The target is an RNA-processing protein from Euryarchaeota archaeon, and the sequence shown may be one domain of it.

Target sequence: MLYARISTERIGVLIGPEGATKDRLQKATGTRISVDSASGEVTIDHAEAQDPVLALKARDIVQAMARGFSEDRAFRLLDEDAYFEVLDIKDFAHSKNRVAQIRARLIGTRGKTRRLIEELTGVEVSVWGHTVALIGGTFEMAIAREAVFMLLRGSEHKTVYRFLERKRADLKVYQMGF

Starting binder, a minibinder of 63 residues: QIVITIPDDSELLRQLRKLGVEPREIDSGRWIVNTGDAKNREDRREALRLILEALDEEEAADQ

Computed backbone of the complex, before any changes:
């Protein structure tokens, strides 16, 4: 039995219209998923799952939706080479005001910073509550993670953007399969 | 990445390290494991199997 937690405001994303999202997830992973609407506890029964990778991916997908990812973005985790990572902003801040400040830096004006990371690396980025969550392949994830760490540590946005631009050629070569 | 509880002196940490996976302790007995660090696909799948087994054993011990 695997466990996850999702806030009551995100439960609707996991369940989907007429339960379609939960049904899709159960079918894709070979798991049975139960959600307690009052507590937000999610139970993932993997007793009939054929593949431990898919059973653990089911929990990652639930956690991704809990951390602000849409259904389509979270389901990218079904890709064998896709990985999920969550960074806690509170590890870089000592107060609520500092958390809010770092959160705003990660998003950027009109979402520019988050969008630029996504566009240059192909890594999906979600800032939700006190976390920043990432979905992507191993190579591009390492680059996106460093960009996020730079922002968490207080680096100027110009420095982060130059880093990402310097890595653009490497990302292009990797994505072409060389 | 997977967060799991690993008891002191657990064989699991040693097994994961043999597969190229280096767990990072974040709190007393709680560890972050990134199976993407495994040496190859076969080792990654074995690491995931070990982790799933450990999660099931953790649940059984709580009952």
């Amino acid at each position: 039995m695997l466990y996850a937690r999702i806030s009551t405001e995100r439960i609707g994303v996991l369940i989907g219209p007429e339960g379609a999202t939960k049904d899709r997830l159960q079918k894709a992973t070979g798991t049975r998923i139960s959600v307690d609407s009052a507590s937000g506890e999610v139970t993932i029964d993997h007793a009939e799952a054929q593949d431990p990778v898919l059973a653990l991916k089911a929990r990652d997908i639930v956690q991704a939706m809990a951390r602000g990812f849409s259904e389509d973005r979270a389901f990218r985790l079904l890709d064998e080479d896709a990985y999920f990572e969550v960074l806690d902003i509170k590890d870089f801040a000592h107060s609520k005001n500092r958390v809010a400040q770092i959160r705003a830096r990660l998003i950027g004006t009109r979402g520019k910073t988050r969008r630029l990371i996504e566009e240059l690396t192909g890594v999906e980025v979600s800032v939700w509550g006190h976390t920043v969550a990432l979905i992507g392949g191993t190579f591009e994830m390492a680059i996106a993670r460093e960009a996020v760490f730079m922002l968490l540590r207080g680096s100027e946005h110009k420095t982060v953007y130059r880093f990402l631009e310097r890595k653009r050629a490497d990302l292009k070569v990797y994505q072409m399969g060389f | 990445q997977i967060v799991i509880t690993i008891p002191d002196d657990s064989e699991l940490l040693r097994q994961l390290r043999k597969l190229g996976v280096e767990p990072r302790e974040i709190d007393s007995g709680r560890w972050i494991v990134n199976t993407g660090d495994a040496k190859n696909r076969e080792d990654r799948r074995e690491a995931l199997r070990l982790i799933l087994e450990a999660l099931d054993e953790e649940e059984a011990a709580d009952q």

The structures and the changes in binding described here were all computed; none was measured.

The first step made a single edit to the starting binder, I32->L. It was evaluated for its effect on binding to the target, and the call was unfavorable. Residue 32 lies in the binder's third strand. The starting design had no dependable predicted placement on the target, and neither did the edited one, so no contact can be cited for or against either side chain. Isoleucine and leucine are equally greasy and differ mainly in where they branch. The starting binder remained the best design so far.

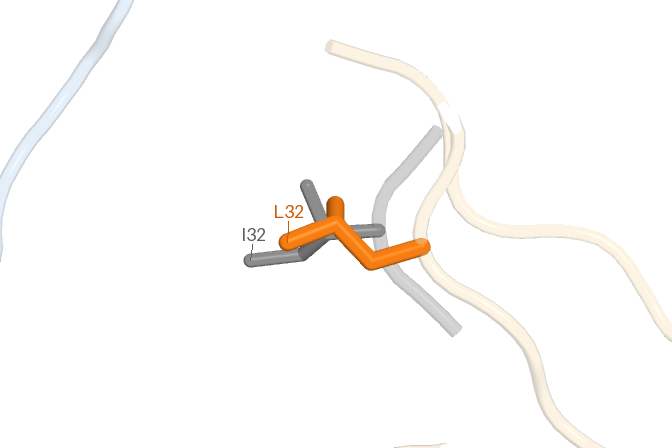
Close-up of I32->L, with the old side chain in gray and the new one in orange; no target residue, which would be blue, is close enough to be drawn. Throughout, dashed lines are the polar contacts of just the one model drawn; the discussion ignores those that don't recur across predictions.

The second step combined G36->A + L55->V, one edit in a loop and one in the binder's second helix. With both made, the binder was predicted to grip the target more loosely than the best design so far. Each edit changes a side chain by very little: alanine adds one methyl group to glycine, and valine is slightly shorter than leucine. Again there was no reliable placement before or after, so the contacts explain nothing, and the pair cannot be split into a harmful and a harmless half. Neither edit was kept.

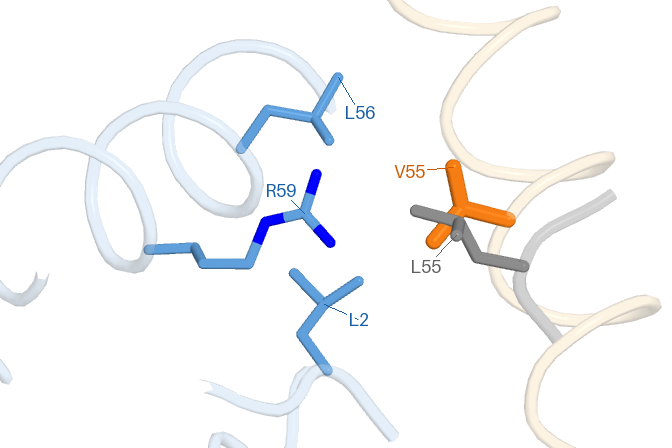
Close-up of L55->V, with target residues L2, L56 and R59 drawn.

The third step tried R45->Y in the second helix. Adding this edit to the binder was expected to make binding weaker. It replaces a long, positively charged side chain with an aromatic, uncharged one. The loss of charge may have mattered, but without a trustworthy placement of either version that remains a guess. R45 stayed, and the starting binder was still the best design so far.

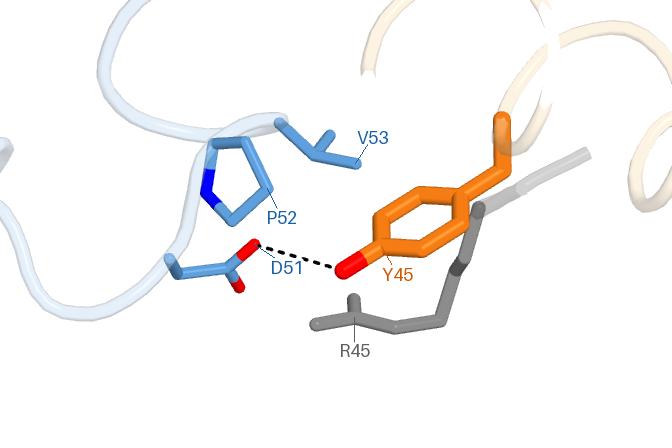
Close-up of R45->Y, with target residues D51, P52 and V53 drawn.

The fourth step joined L48->A + E59->Q, both in the second helix. The pair was evaluated for its effect on binding, and the call was strongly favorable. The binder now had a usable predicted placement: A48 rested against target P52 and V53, and Q59 lay against target Y3. A short side chain at 48 may let the helix sit close to the target, and Q59 removes a negative charge beside an aromatic ring. Because the edits came together, the gain belongs to the pair. Both were carried forward.

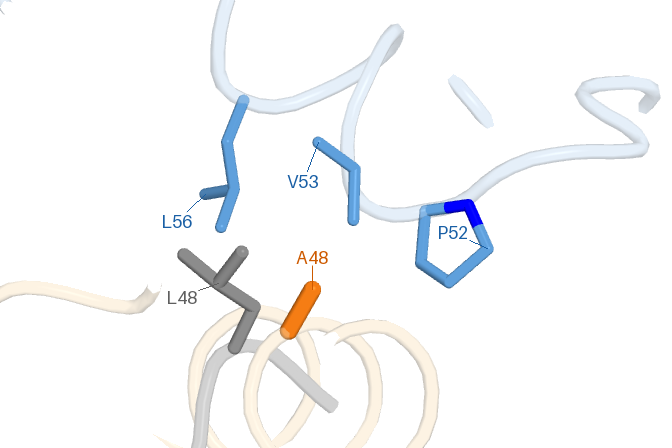
Close-up of L48->A, with target residues P52, V53 and L56 drawn.

The fifth step made L52->E + Q59->S on that new best design. With both in place, the binder was predicted to grip the target far more loosely than before. Binder L52 had been buried against target L2, H46, P52, A55 and L56; E52 kept only H46, P52 and L56. S59 still touched Y3. Elsewhere, R44 gained a salt bridge with target E80 but lost its contact with Y83, and R49 lost its contact with P52. A likely reason is that a charged side chain suits this largely nonpolar patch poorly, though the share due to Q59->S was not isolated. Neither edit was kept.

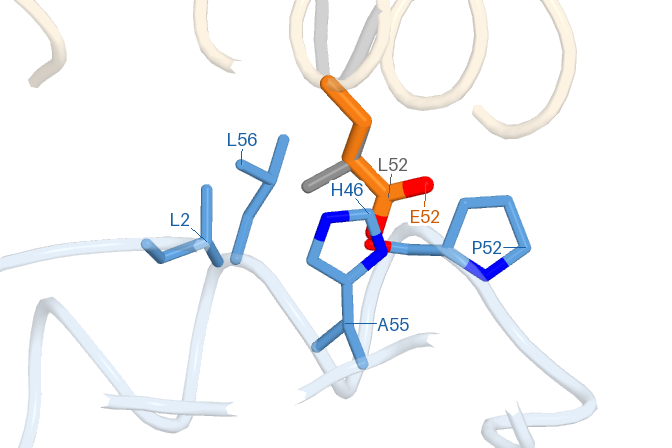
Close-up of L52->E, with target residues L2, H46, P52, A55 and L56 drawn.

The sixth step changed R44->Q, also in the second helix. Adding it was predicted to make binding no different. R44 had touched target V53 and Y83, and its side chain had hydrogen-bonded to the backbone of E80, but it also sat near the positively charged K57. Q44 kept only the contact with V53, while binder N34 picked up one with Y83. Losing the hydrogen bond may have been offset by relief from the like charge at K57. The edit was not carried forward.

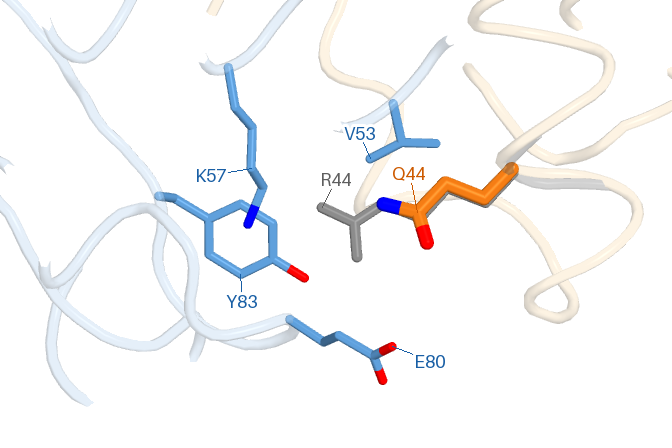
Close-up of R44->Q, with target residues V53, K57, E80 and Y83 drawn.

The seventh step returned to position 48 with A48->I. The edit was evaluated for its effect on binding, and the call was strongly unfavorable. I48 still met target P52 and V53 and even added L56, so the new side chain itself gained contact. The cost appeared elsewhere: Q1 lost its backbone-to-backbone hydrogen bond with F84, R44 lost V53, and I51 lost L56. The extra bulk probably disturbed the fit of the surrounding interface. A48 stayed.

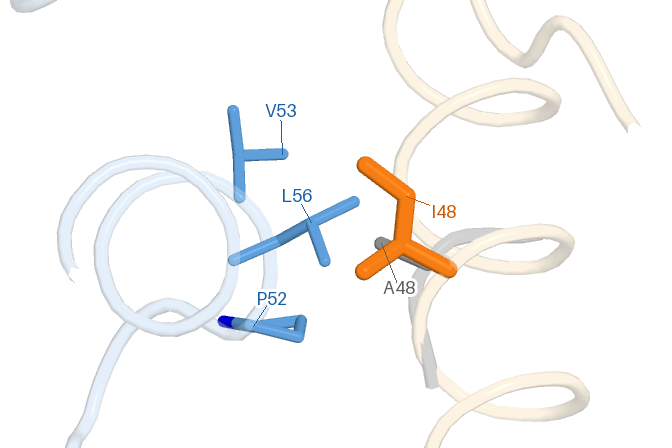
Close-up of A48->I, with target residues P52, V53 and L56 drawn.

The eighth step made Q59->T near the end of the second helix. With it, the binder was predicted to grip the target about as tightly as the best design so far. T59 touched target Y3, just as Q59 had. R44 lost its contact with Y83 while N34 gained one, and binder R24 came near the like-charged R145. Both side chains are polar and uncharged, which may be why the exchange made so little difference. Q59 was retained.

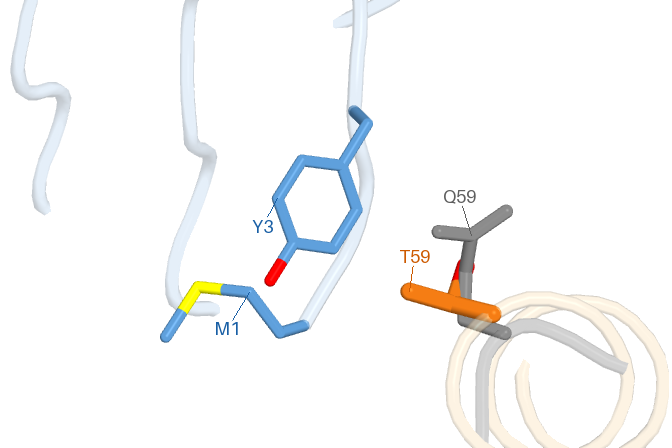
Close-up of Q59->T, with target residues M1 and Y3 drawn.

The ninth step moved to the binder's first residue with Q1->S. Adding this edit was expected to leave binding unchanged. Q1 paired backbone to backbone with target F84, and its side chain lay against E85. S1 kept the backbone pairing but was too short to keep the contact with E85. That side-chain contact therefore seems to have contributed little. Q1 stayed in the best design so far.

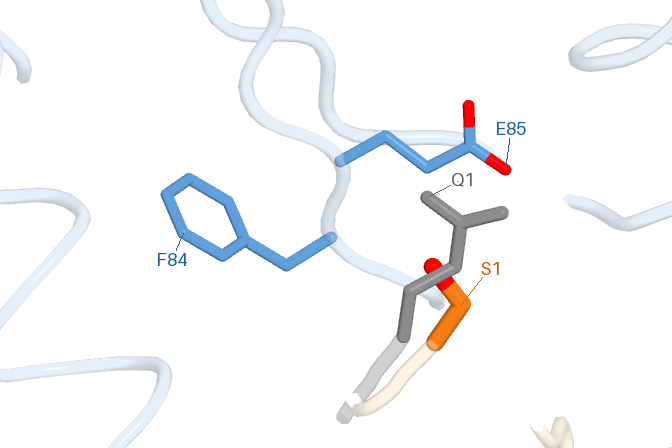
Close-up of Q1->S, with target residues F84 and E85 drawn.

The tenth step tried Q1->M at the same position. It was evaluated for its effect on binding, and the call was favorable. M1 kept the backbone pairing with F84 and the contact with E85, and its backbone gained a hydrogen bond to target D60. Around it, N34 gained a contact with Y83, R44 lost one, and R24 came near R145. Methionine's long, nonpolar side chain may suit this edge better than a polar one, although the clearest new contact was made by the backbone. M1 was carried forward.

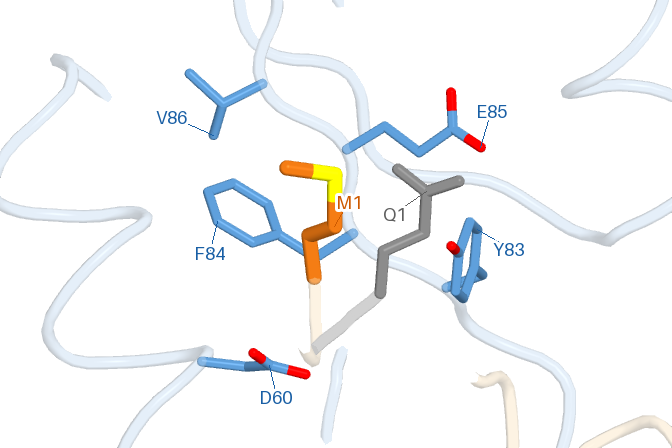
Close-up of Q1->M, with target residues D60, Y83, F84, E85 and V86 drawn.

The eleventh step replaced a charged residue in the second strand, R24->I. Once it was made, the binder was predicted to grip the target far more loosely than the best design so far. R24 had been close to target R145, a pairing of like charges, and I24 made no lasting contact. Removing that repulsion might have been expected to help, so the contacts at this position do not explain the loss. The one other recorded change was that M1 lost its backbone hydrogen bond to D60. R24 was kept.

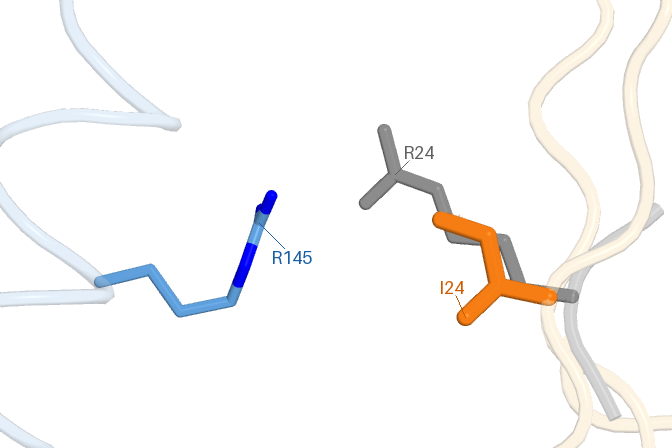
Close-up of R24->I, with target residue R145 drawn.

The twelfth step made G36->S in the loop after the third strand. Adding it was predicted to make binding tighter. G36 had made no lasting contact. The side chain of S36 hydrogen-bonded to the backbone of target E80 and A82, and it also touched D81. M1 exchanged its backbone pairing with F84 for a backbone hydrogen bond to Q63, and R49 lost P52. A small side chain with a hydroxyl group appears well suited to the exposed backbone of this target loop. S36 joined the best design so far.

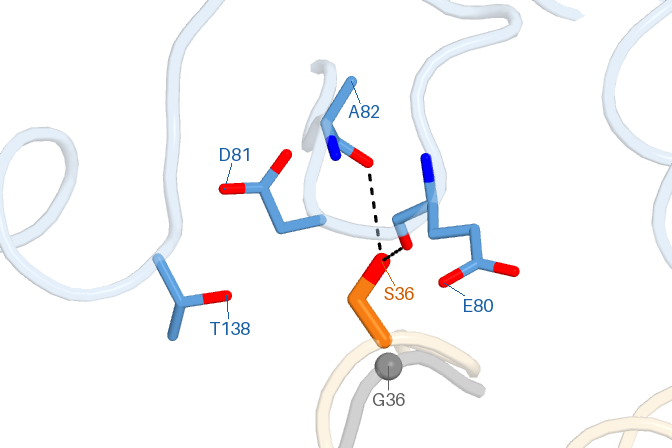
Close-up of G36->S, with target residues E80, D81, A82 and T138 drawn.

The thirteenth step repeated I32->L, now on a binder with a defined predicted placement. The edit was evaluated for its effect on binding, and the call was strongly unfavorable. I32 had made only slight contact with target Y83 and E85; L32 made none that lasted, and the whole binder moved on the target. M1 lost its backbone hydrogen bonds to D60 and Q63 and its contact with E85, touching Y83 instead, while L52 gained A55. The different branching of leucine may have altered how the strand sits. I32 stayed.

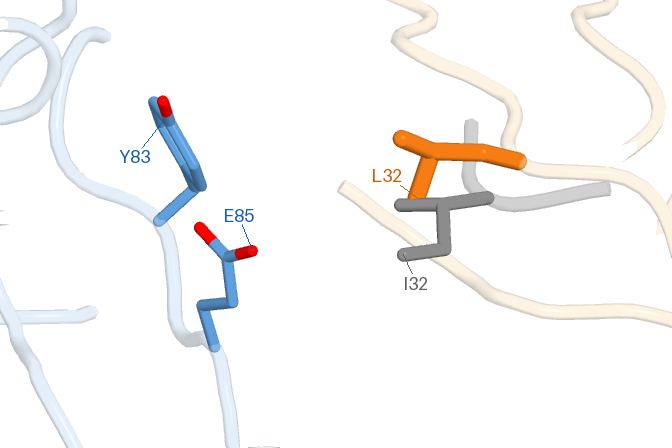
Close-up of I32->L in the later design, with target residues Y83 and E85 drawn.

The fourteenth step enlarged the second residue with I2->F. With this edit, the binder was predicted to grip the target more loosely than the best design so far. I2 rested on target L56. F2 kept that contact and added R59 and D60, but M1 lost its backbone hydrogen bond to Q63. The larger aromatic ring may have displaced the neighboring chain end, so that more contact at position 2 did not mean better binding. I2 was retained.

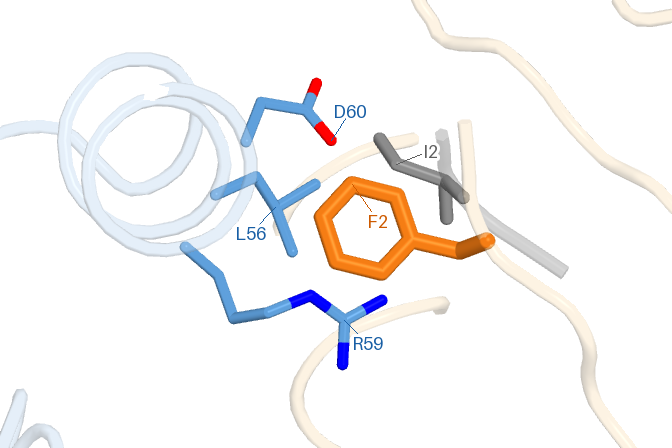
Close-up of I2->F, with target residues L56, R59 and D60 drawn.

The fifteenth step made D27->L in the second strand. Adding it was expected to make binding weaker. Neither D27 nor L27 had a lasting contact with the target. M1 regained its backbone pairing with F84 but lost its backbone hydrogen bond to Q63, and R49 regained P52. These mixed changes do not account for the result. D27 stayed.

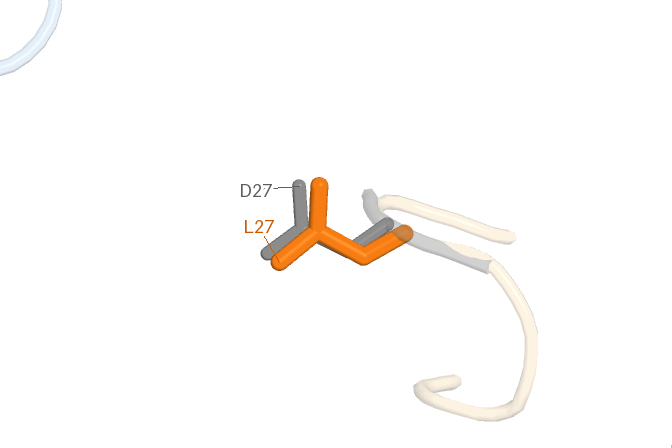
Close-up of D27->L; no target residue is close enough to be drawn.

The best design overall was the one reached at the twelfth step, carrying L48->A, E59->Q, Q1->M and G36->S. It was predicted to bind far better than the starting binder.

Final binder: MIVITIPDDSELLRQLRKLGVEPREIDSGRWIVNTSDAKNREDRREAARLILEALDEEQAADQ

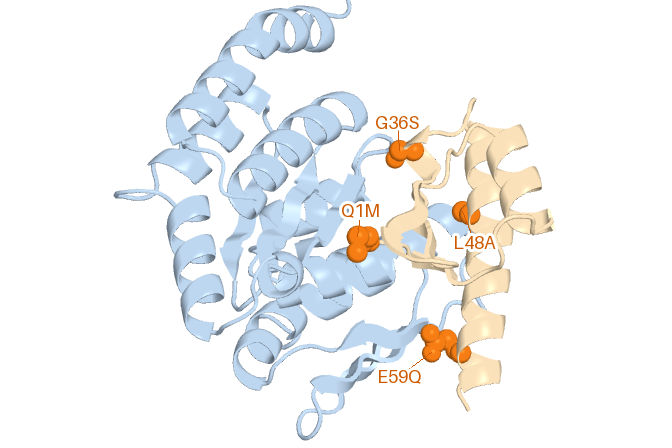
The whole final complex, with the target in pale blue, the binder in pale orange, and the side chains that differ from the start as orange spheres.

For this target, the predictions favor a second binder helix with a nonpolar face. L52 sits against target L2, H46, P52 and L56, and I51 and L55 add smaller nonpolar contacts. A charge at 52 is best avoided, although the edit that tested it came with another. Position 48, against P52 and V53, favors alanine: isoleucine alone was predicted to be much worse, and the gain over leucine came jointly with E59->Q. At 59, beside Y3, glutamine and threonine were predicted to be equivalent.

Around this face, the predictions favor polar and charged groups matched to the target. Serine at 36 reaches the backbone of E80 and A82. R45 forms a salt bridge with D51, and its replacement by tyrosine was unfavorable. R41 and R44 both pair with E80, but glutamine at 44 was predicted to do about as well. R24 is worth keeping: in the final model it forms a salt bridge with E85, despite lying near R145.

At the chain start, methionine was favored over glutamine and serine, and isoleucine at 2 over phenylalanine. I32 and D27 are also best left alone, even though they touch the target little or not at all. The predictions warn against adding bulk merely to gain contacts, since both A48->I and I2->F did so and were still expected to weaken binding.